Editing a minibinder against an Acidimicrobiales ATP-binding protein

A glutamate projects from a helix of the target, an ATP-binding protein from Acidimicrobiales, into a site it shares with aspartates, a loop histidine and patches of hydrophobic side chains. A 66-residue minibinder meets this surface with its first and third helices. Nothing here is measured: every structure and every effect on binding is computed.

Target sequence: MPTHAELRIPTDPRLLRVARVTAAAVAAELPYTVQDIEDLRVAVDELAAAAIDGCGPDGSLELRFEVSDDELVVSGRVPGAGAPTELHPVAVDLLGLVANGHSLGVDGDDRVFSFTKRSGATAP

Starting binder sequence: SLNYFERRRMAREEVRKVVKEYIRSGGRPSFKKLEKEIKKIGEKYGLEDYLERVGKEIIRFLKSQQ

A model of the two together, with the target as the first chain:
Amino acid sequence: MPTHAELRIPTDPRLLRVARVTAAAVAAELPYTVQDIEDLRVAVDELAAAAIDGCGPDGSLELRFEVSDDELVVSGRVPGAGAPTELHPVAVDLLGLVANGHSLGVDGDDRVFSFTKRSGATAP
Amino acid sequence: SLNYFERRRMAREEVRKVVKEYIRSGGRPSFKKLEKEIKKIGEKYGLEDYLERVGKEIIRFLKSQQ
């Protein structure tokens, strides 16, 4: 894995914008279309919001952005947050359109998510 | 008095309803009108940026079903 970035922000929905901007900035050096970047923004927002839902303001959202070839893997962890609320059916459908696979669940006591976005994979 | 997550949940449920009605009506009158309705939901809940993005992707999703 030649390139990655890490971000840690509070579990505060007002700071989800930082996650979206970081994802777009990391992706700017990849052969992504404008639509791919917008898809990234949606995927990050849906999963990060789901990850921090129910966590008061004192939690920590830890994000990792891993770039290789034409693929970005975004993963997140909220230490100690436990099981997430199930994603709304609309969110599940959107993630299927904007990302190339995703997960949301637990690793021990930590709430975790990931998704993959490949260049041009979302072209209709 | 609603927090951000409550507003998102309510907005998504309203979006689901308008999309369901759009589909039930045979896709009438247009994707443009559906997108406008989703935008209005965003305004109602103070989620304009979020629902603008969601609306674009929902329209794209519906087109992919054809």
């Amino acid at each position: 894995m030649p390139t990655h970035a890490e971000l840690r922000i509070p579990t505060d929905p007002r700071l989800l914008r930082v996650a979206r901007v970081t994802a777009a900035a990391v992706a700017a050096e990849l052969p992504y279309t404008v639509q791919d970047i917008e898809d990234l923004r949606v995927a990050v927002d849906e999963l990060a919001a789901a990850a921090i839902d129910g966590c008061g303001p004192d939690g920590s959202l830890e994000l990792r952005f891993e770039v290789s070839d034409d693929e970005l893997v975004v993963s997140g962890r909220v230490p100690g947050a436990g099981a997430p609320t199930e994603l709304h059916p609309v969110a599940v459908d959107l993630l299927g359109l904007v990302a190339n696979g995703h997960s949301l669940g637990v690793d021990g006591d930590d709430r975790v998510f990931s998704f993959t976005k490949r260049s041009g994979a979302t072209a209709p | 008095s609603l927090n951000y997550f409550e507003r998102r949940r309510m907005a998504r449920e309203e979006v689901r309803k308008v999309v369901k009605e759009y589909i039930r009506s045979g896709g009438r009158p247009s994707f443009k009108k559906l997108e406008k309705e989703i935008k209005k939901i965003g305004e109602k809940y103070g989620l304009e940026d979020y629902l603008e993005r969601v609306g674009k992707e929902i329209i794209r999703f519906l087109k992919s079903q054809q």

The first design carries R12Y, in helix 1, and with this edit in place the binder is predicted to bind better. The arginine forms a salt bridge with target E46 and rests against H88. Tyrosine keeps both partners, now hydrogen bonding to E46, and also packs against target E46, V90, A91 and L94. A ring tipped with a hydroxyl seems well suited to this border between acidic and hydrophobic surface. The design becomes the running best.

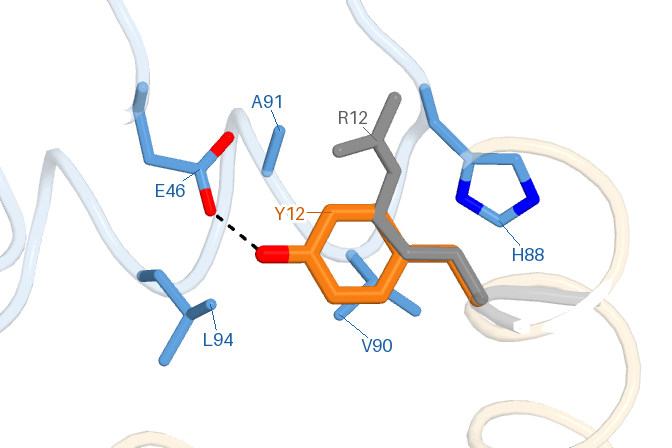
R12Y beside target E46, H88, V90, A91 and L94, with the old side chain gray, the new one orange and target residues blue. The close-ups each come from a single predicted structure, whose polar contacts are dashed; some don't hold up in repeat predictions, and the text doesn't count them.

For R16W, a turn further along helix 1, predicted affinity declines from the running best. Arginine lies against target H88 and V90, whereas tryptophan keeps only V90. The rigid indole may fit this spot less well than a flexible chain, and R16 stays.

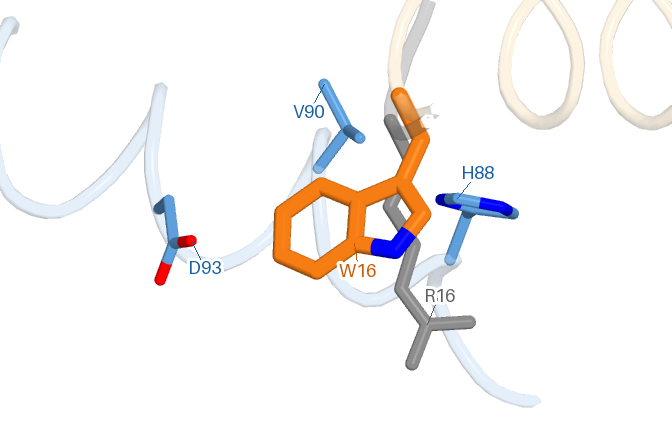
R16W with target H88, V90 and D93.

The F5I design, edited near the start of helix 1, is predicted to bind far worse. Phenylalanine spans target P13, A49, I52 and D53, and isoleucine loses P13. A shorter, beta-branched side chain probably cannot fill the space of the flat ring, so F5 remains.

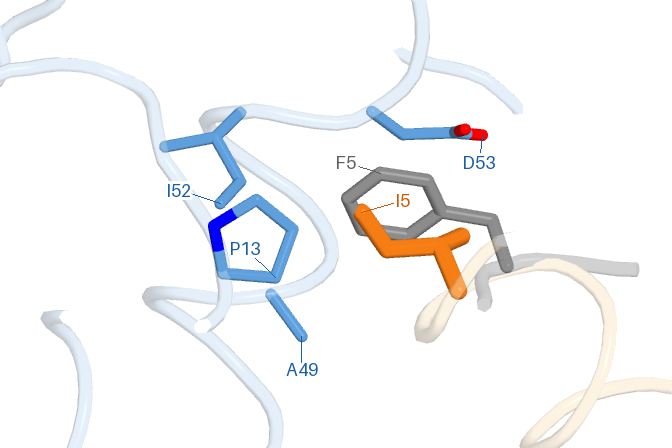
F5I with target P13, A49, I52 and D53.

For this binder, F5M hinders predicted binding. Methionine touches target A49 and D53 but gives up P13 and I52, suggesting that hydrophobicity alone is insufficient. The contacts do not explain why it costs less than isoleucine. The edit is dropped.

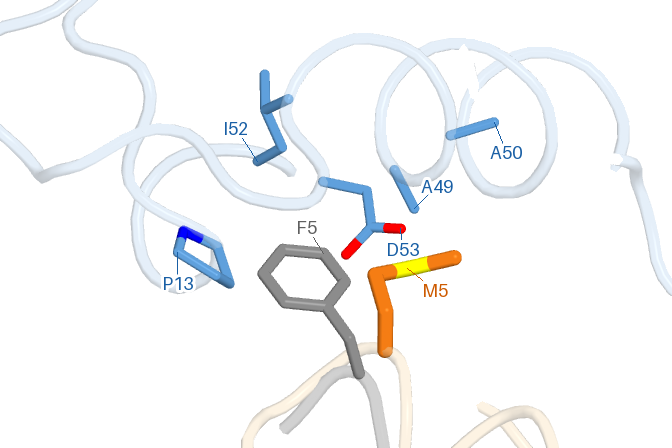
F5M with target P13, A49, A50, I52 and D53.

With R16L, modelled binding holds steady. Leucine covers target H88 and V90 as arginine does. Taken with the tryptophan result, this suggests that position 16 contributes through aliphatic packing and has little need of a charge. The running best keeps its arginine.

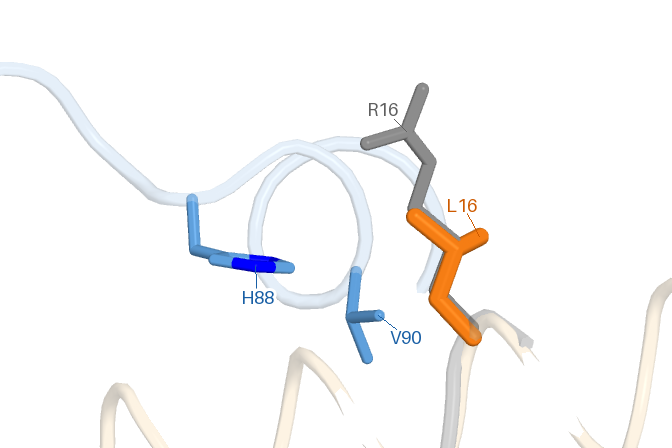
R16L with target H88 and V90.

Should F5W be made, recognition of the target is expected to deteriorate. Tryptophan gains contact with target A50 and a hydrogen bond to D53, but leaves P13 and I52. Every replacement tried here loses P13, so reaching that proline may be part of phenylalanine's advantage. F5 is retained.

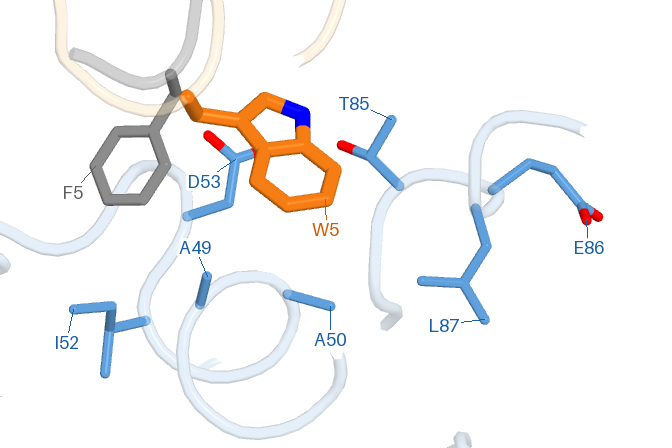
F5W with target A49, A50, I52, D53 and T85.

With R8L+R60I in place, in helices 1 and 3 respectively, the binder is predicted to bind far worse. In the running best, R8 forms a salt bridge with target E46, while R60 pairs with target D39 and leans on Q35. Aliphatic side chains cannot supply those charge pairs, which is a plausible cause. The edited binder cannot be placed reliably on the target, however, and neither edit can be blamed alone. Both are discarded.

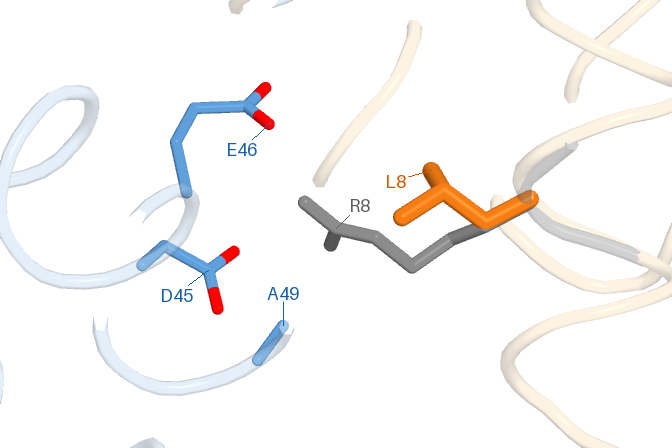
R8L with target D45, E46 and A49, the variant laid onto the earlier design's pose.

For Y50E, in helix 3, predicted affinity improves over the running best. Tyrosine lies against target D45 and hydrogen bonds to E46, while glutamate only grazes D45. Elsewhere, binder R53 gains contact with target R41. These contacts do not readily explain the gain, particularly as the edit puts an acid near acids. Y50E is carried forward with R12Y.

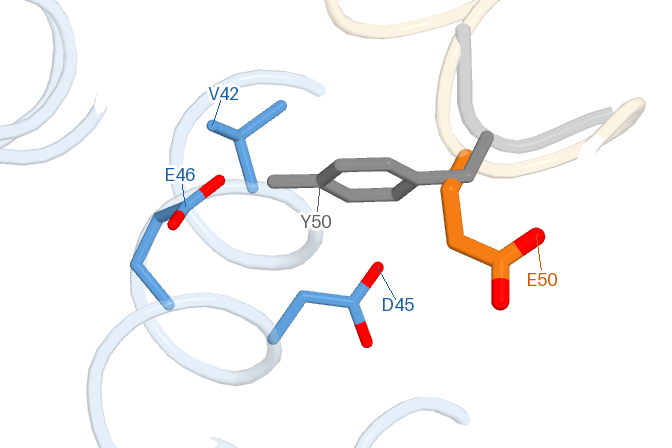
Y50E with target V42, D45 and E46.

The P29I+E57R design is predicted to bind far better. Position 29 lies in a binder loop and has no lasting contact with the target in either form. In helix 3, E57 hydrogen bonds to target Q35 and touches V98, but holds its negative charge close to D39. Arginine keeps V98, forms a salt bridge with D39 and hydrogen bonds to the backbone of target L97. Binder D49 also gains a salt bridge with target R20, and binder E13 a backbone hydrogen bond with target H88. Turning repulsion into attraction is the likeliest explanation, although no design separates the edits. Both join the running best.

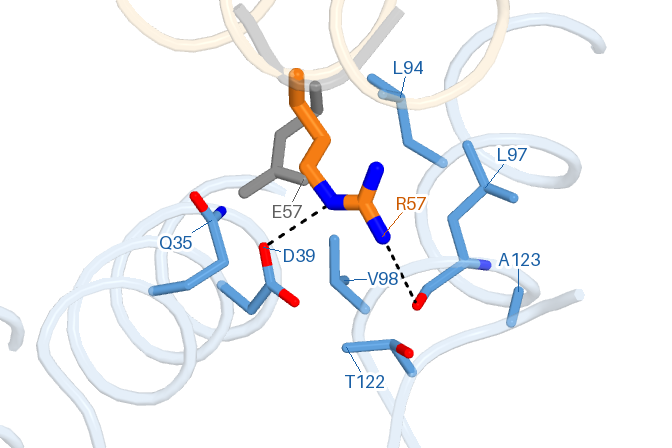
E57R with target Q35, D39, L94, L97 and V98.

For this binder, R9H in helix 1 is neutral for predicted binding. The salt bridge to target D53 gives way to packing against target H88, while binder R16 loses its own contact with that histidine. Gains and losses may cancel, and the edit is not adopted.

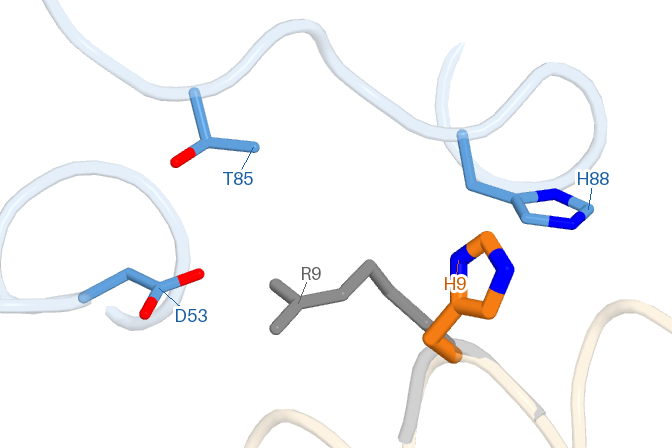
R9H with target D53, T85 and H88.

With R9Y, computed binding stays level with the running best. Tyrosine makes the same exchange of target D53 for H88, and binder R16 again loses H88. The larger ring offers no apparent advantage, so R9 stays.

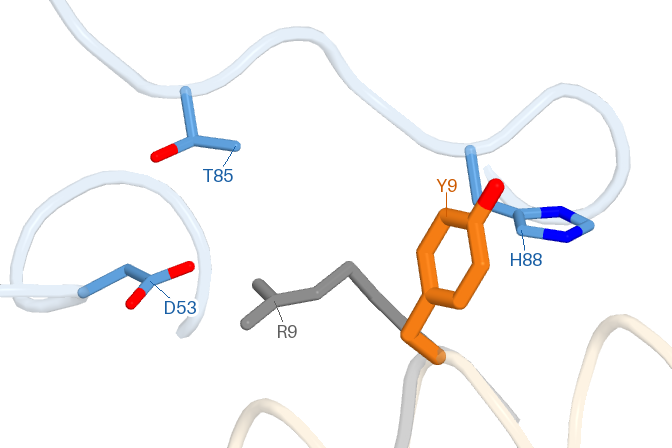
R9Y with target D53, T85 and H88.

Should R9D be made, recognition is expected to continue about unaltered. Aspartate loses the bridge to target D53 and merely brushes H88, while binder R8 picks up a salt bridge with target D45. Since even charge reversal is tolerated, the bridge from position 9 appears dispensable. The running best is unchanged.

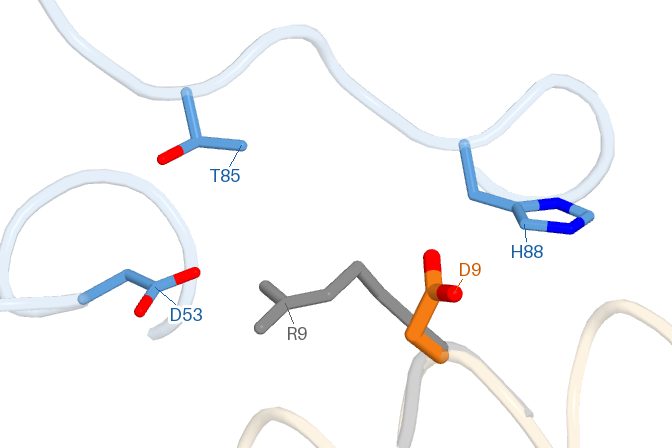
R9D with target D53, T85 and H88.

With R57H+Q65H in place, both in helix 3, the binder is predicted to bind far worse. H57 touches target E38, V42 and V98, but offers D39 a hydrogen bond in place of a salt bridge and loses the bond to the L97 backbone. Binder D49 and R53 also lose their salt bridge and packing, respectively, with target R20. Q65 only skims target P124, and H65 has no settled contact. The shorter, mostly neutral side chain at 57 is thus the more probable cause, though it is not tested alone. Neither edit is kept.

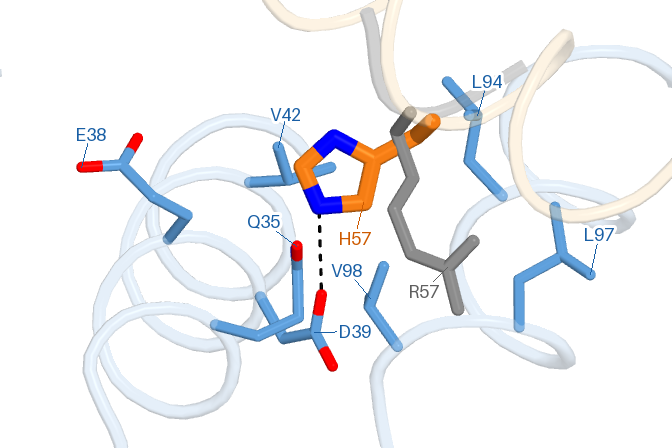
R57H with target Q35, E38, D39, V42, L97 and V98.

For R8L+Q65R, predicted affinity falls far below the running best. R8 pairs with target E46 and rests on A49, whereas neither L8 nor R65 holds a stable contact. The binder shifts, taking its F5 away from target P13 and I52 and its R9 out of the bridge with target D53. Both designs containing R8L fare very poorly, which suggests that this arginine anchors helix 1, although each includes another edit. The pair is set aside.

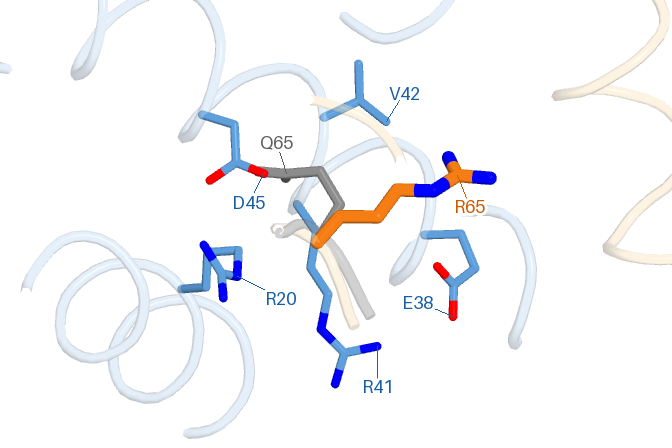
Q65R with target R20, E38, R41, V42 and D45, the old binder laid onto the new pose.

The F61I design, edited late in helix 3, binds worse in the prediction. Both side chains lie against target L97, and binder R8 even gains a bridge to target D45, so the contacts do not account for the decline. The broader ring may simply cover the leucine better. F61 stays.

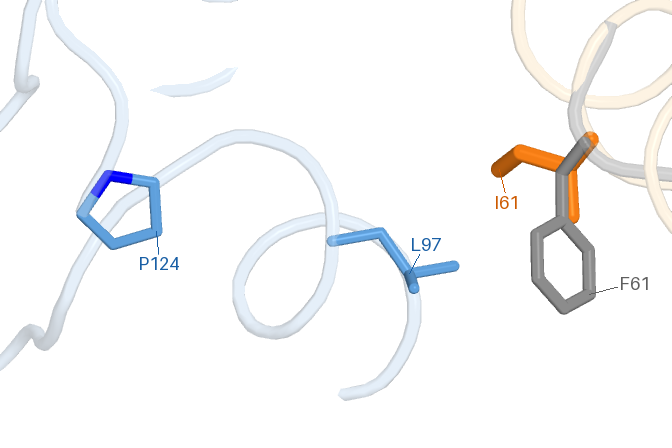
F61I with target L97 and P124.

For this binder, E13P in helix 1 hinders predicted binding. Glutamate's hydrogen bonding with target H88, including that through the backbone, is replaced by simple packing. Proline lacks an amide hydrogen and tends to distort helices, which might explain more distant losses, such as the bridge from binder D49 to target R20. The edit is dropped.

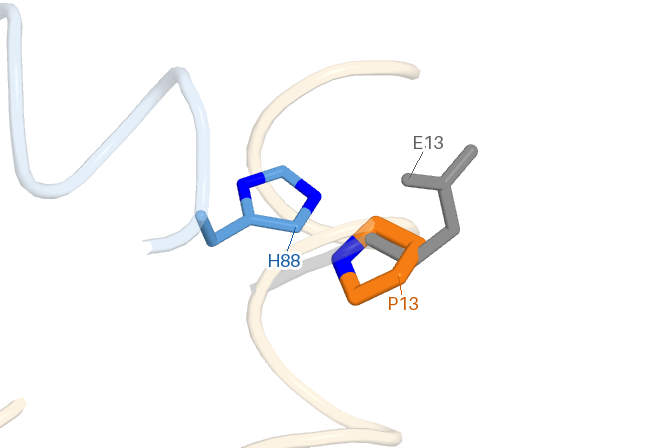
E13P with target H88.

The best design overall is R12Y+P29I+Y50E+E57R. It is predicted to bind far better than the starting binder, and its interface is modelled with confidence.

Final binder sequence: SLNYFERRRMAYEEVRKVVKEYIRSGGRISFKKLEKEIKKIGEKYGLEDELERVGKRIIRFLKSQQ

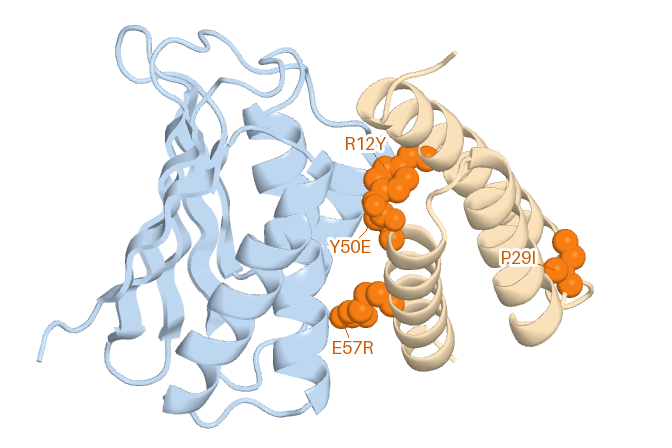
The final complex, with the target pale blue, the binder pale orange and the side chains that differ from the start as orange spheres.

On helix 1, the predictions favor phenylalanine at 5 to span target P13, A49 and I52, and tyrosine at 12 to join target E46 to the hydrophobic patch of V90, A91 and L94. They also favor glutamate at 13 to hydrogen bond with target H88, and probably arginine at 8 to pair with E46. Position 9 accepts varied chemistry, and position 16 takes arginine or leucine.

On helix 3, they favor phenylalanine at 61 against target L97, glutamate over tyrosine at 50 for reasons that remain unclear, and arginine at 57 facing target D39, an edit introduced together with isoleucine at loop position 29. They weigh against replacing the phenylalanines, placing tryptophan at 16 or proline at 13 and, on the evidence of paired edits, removing the positive charges at 8 and 57.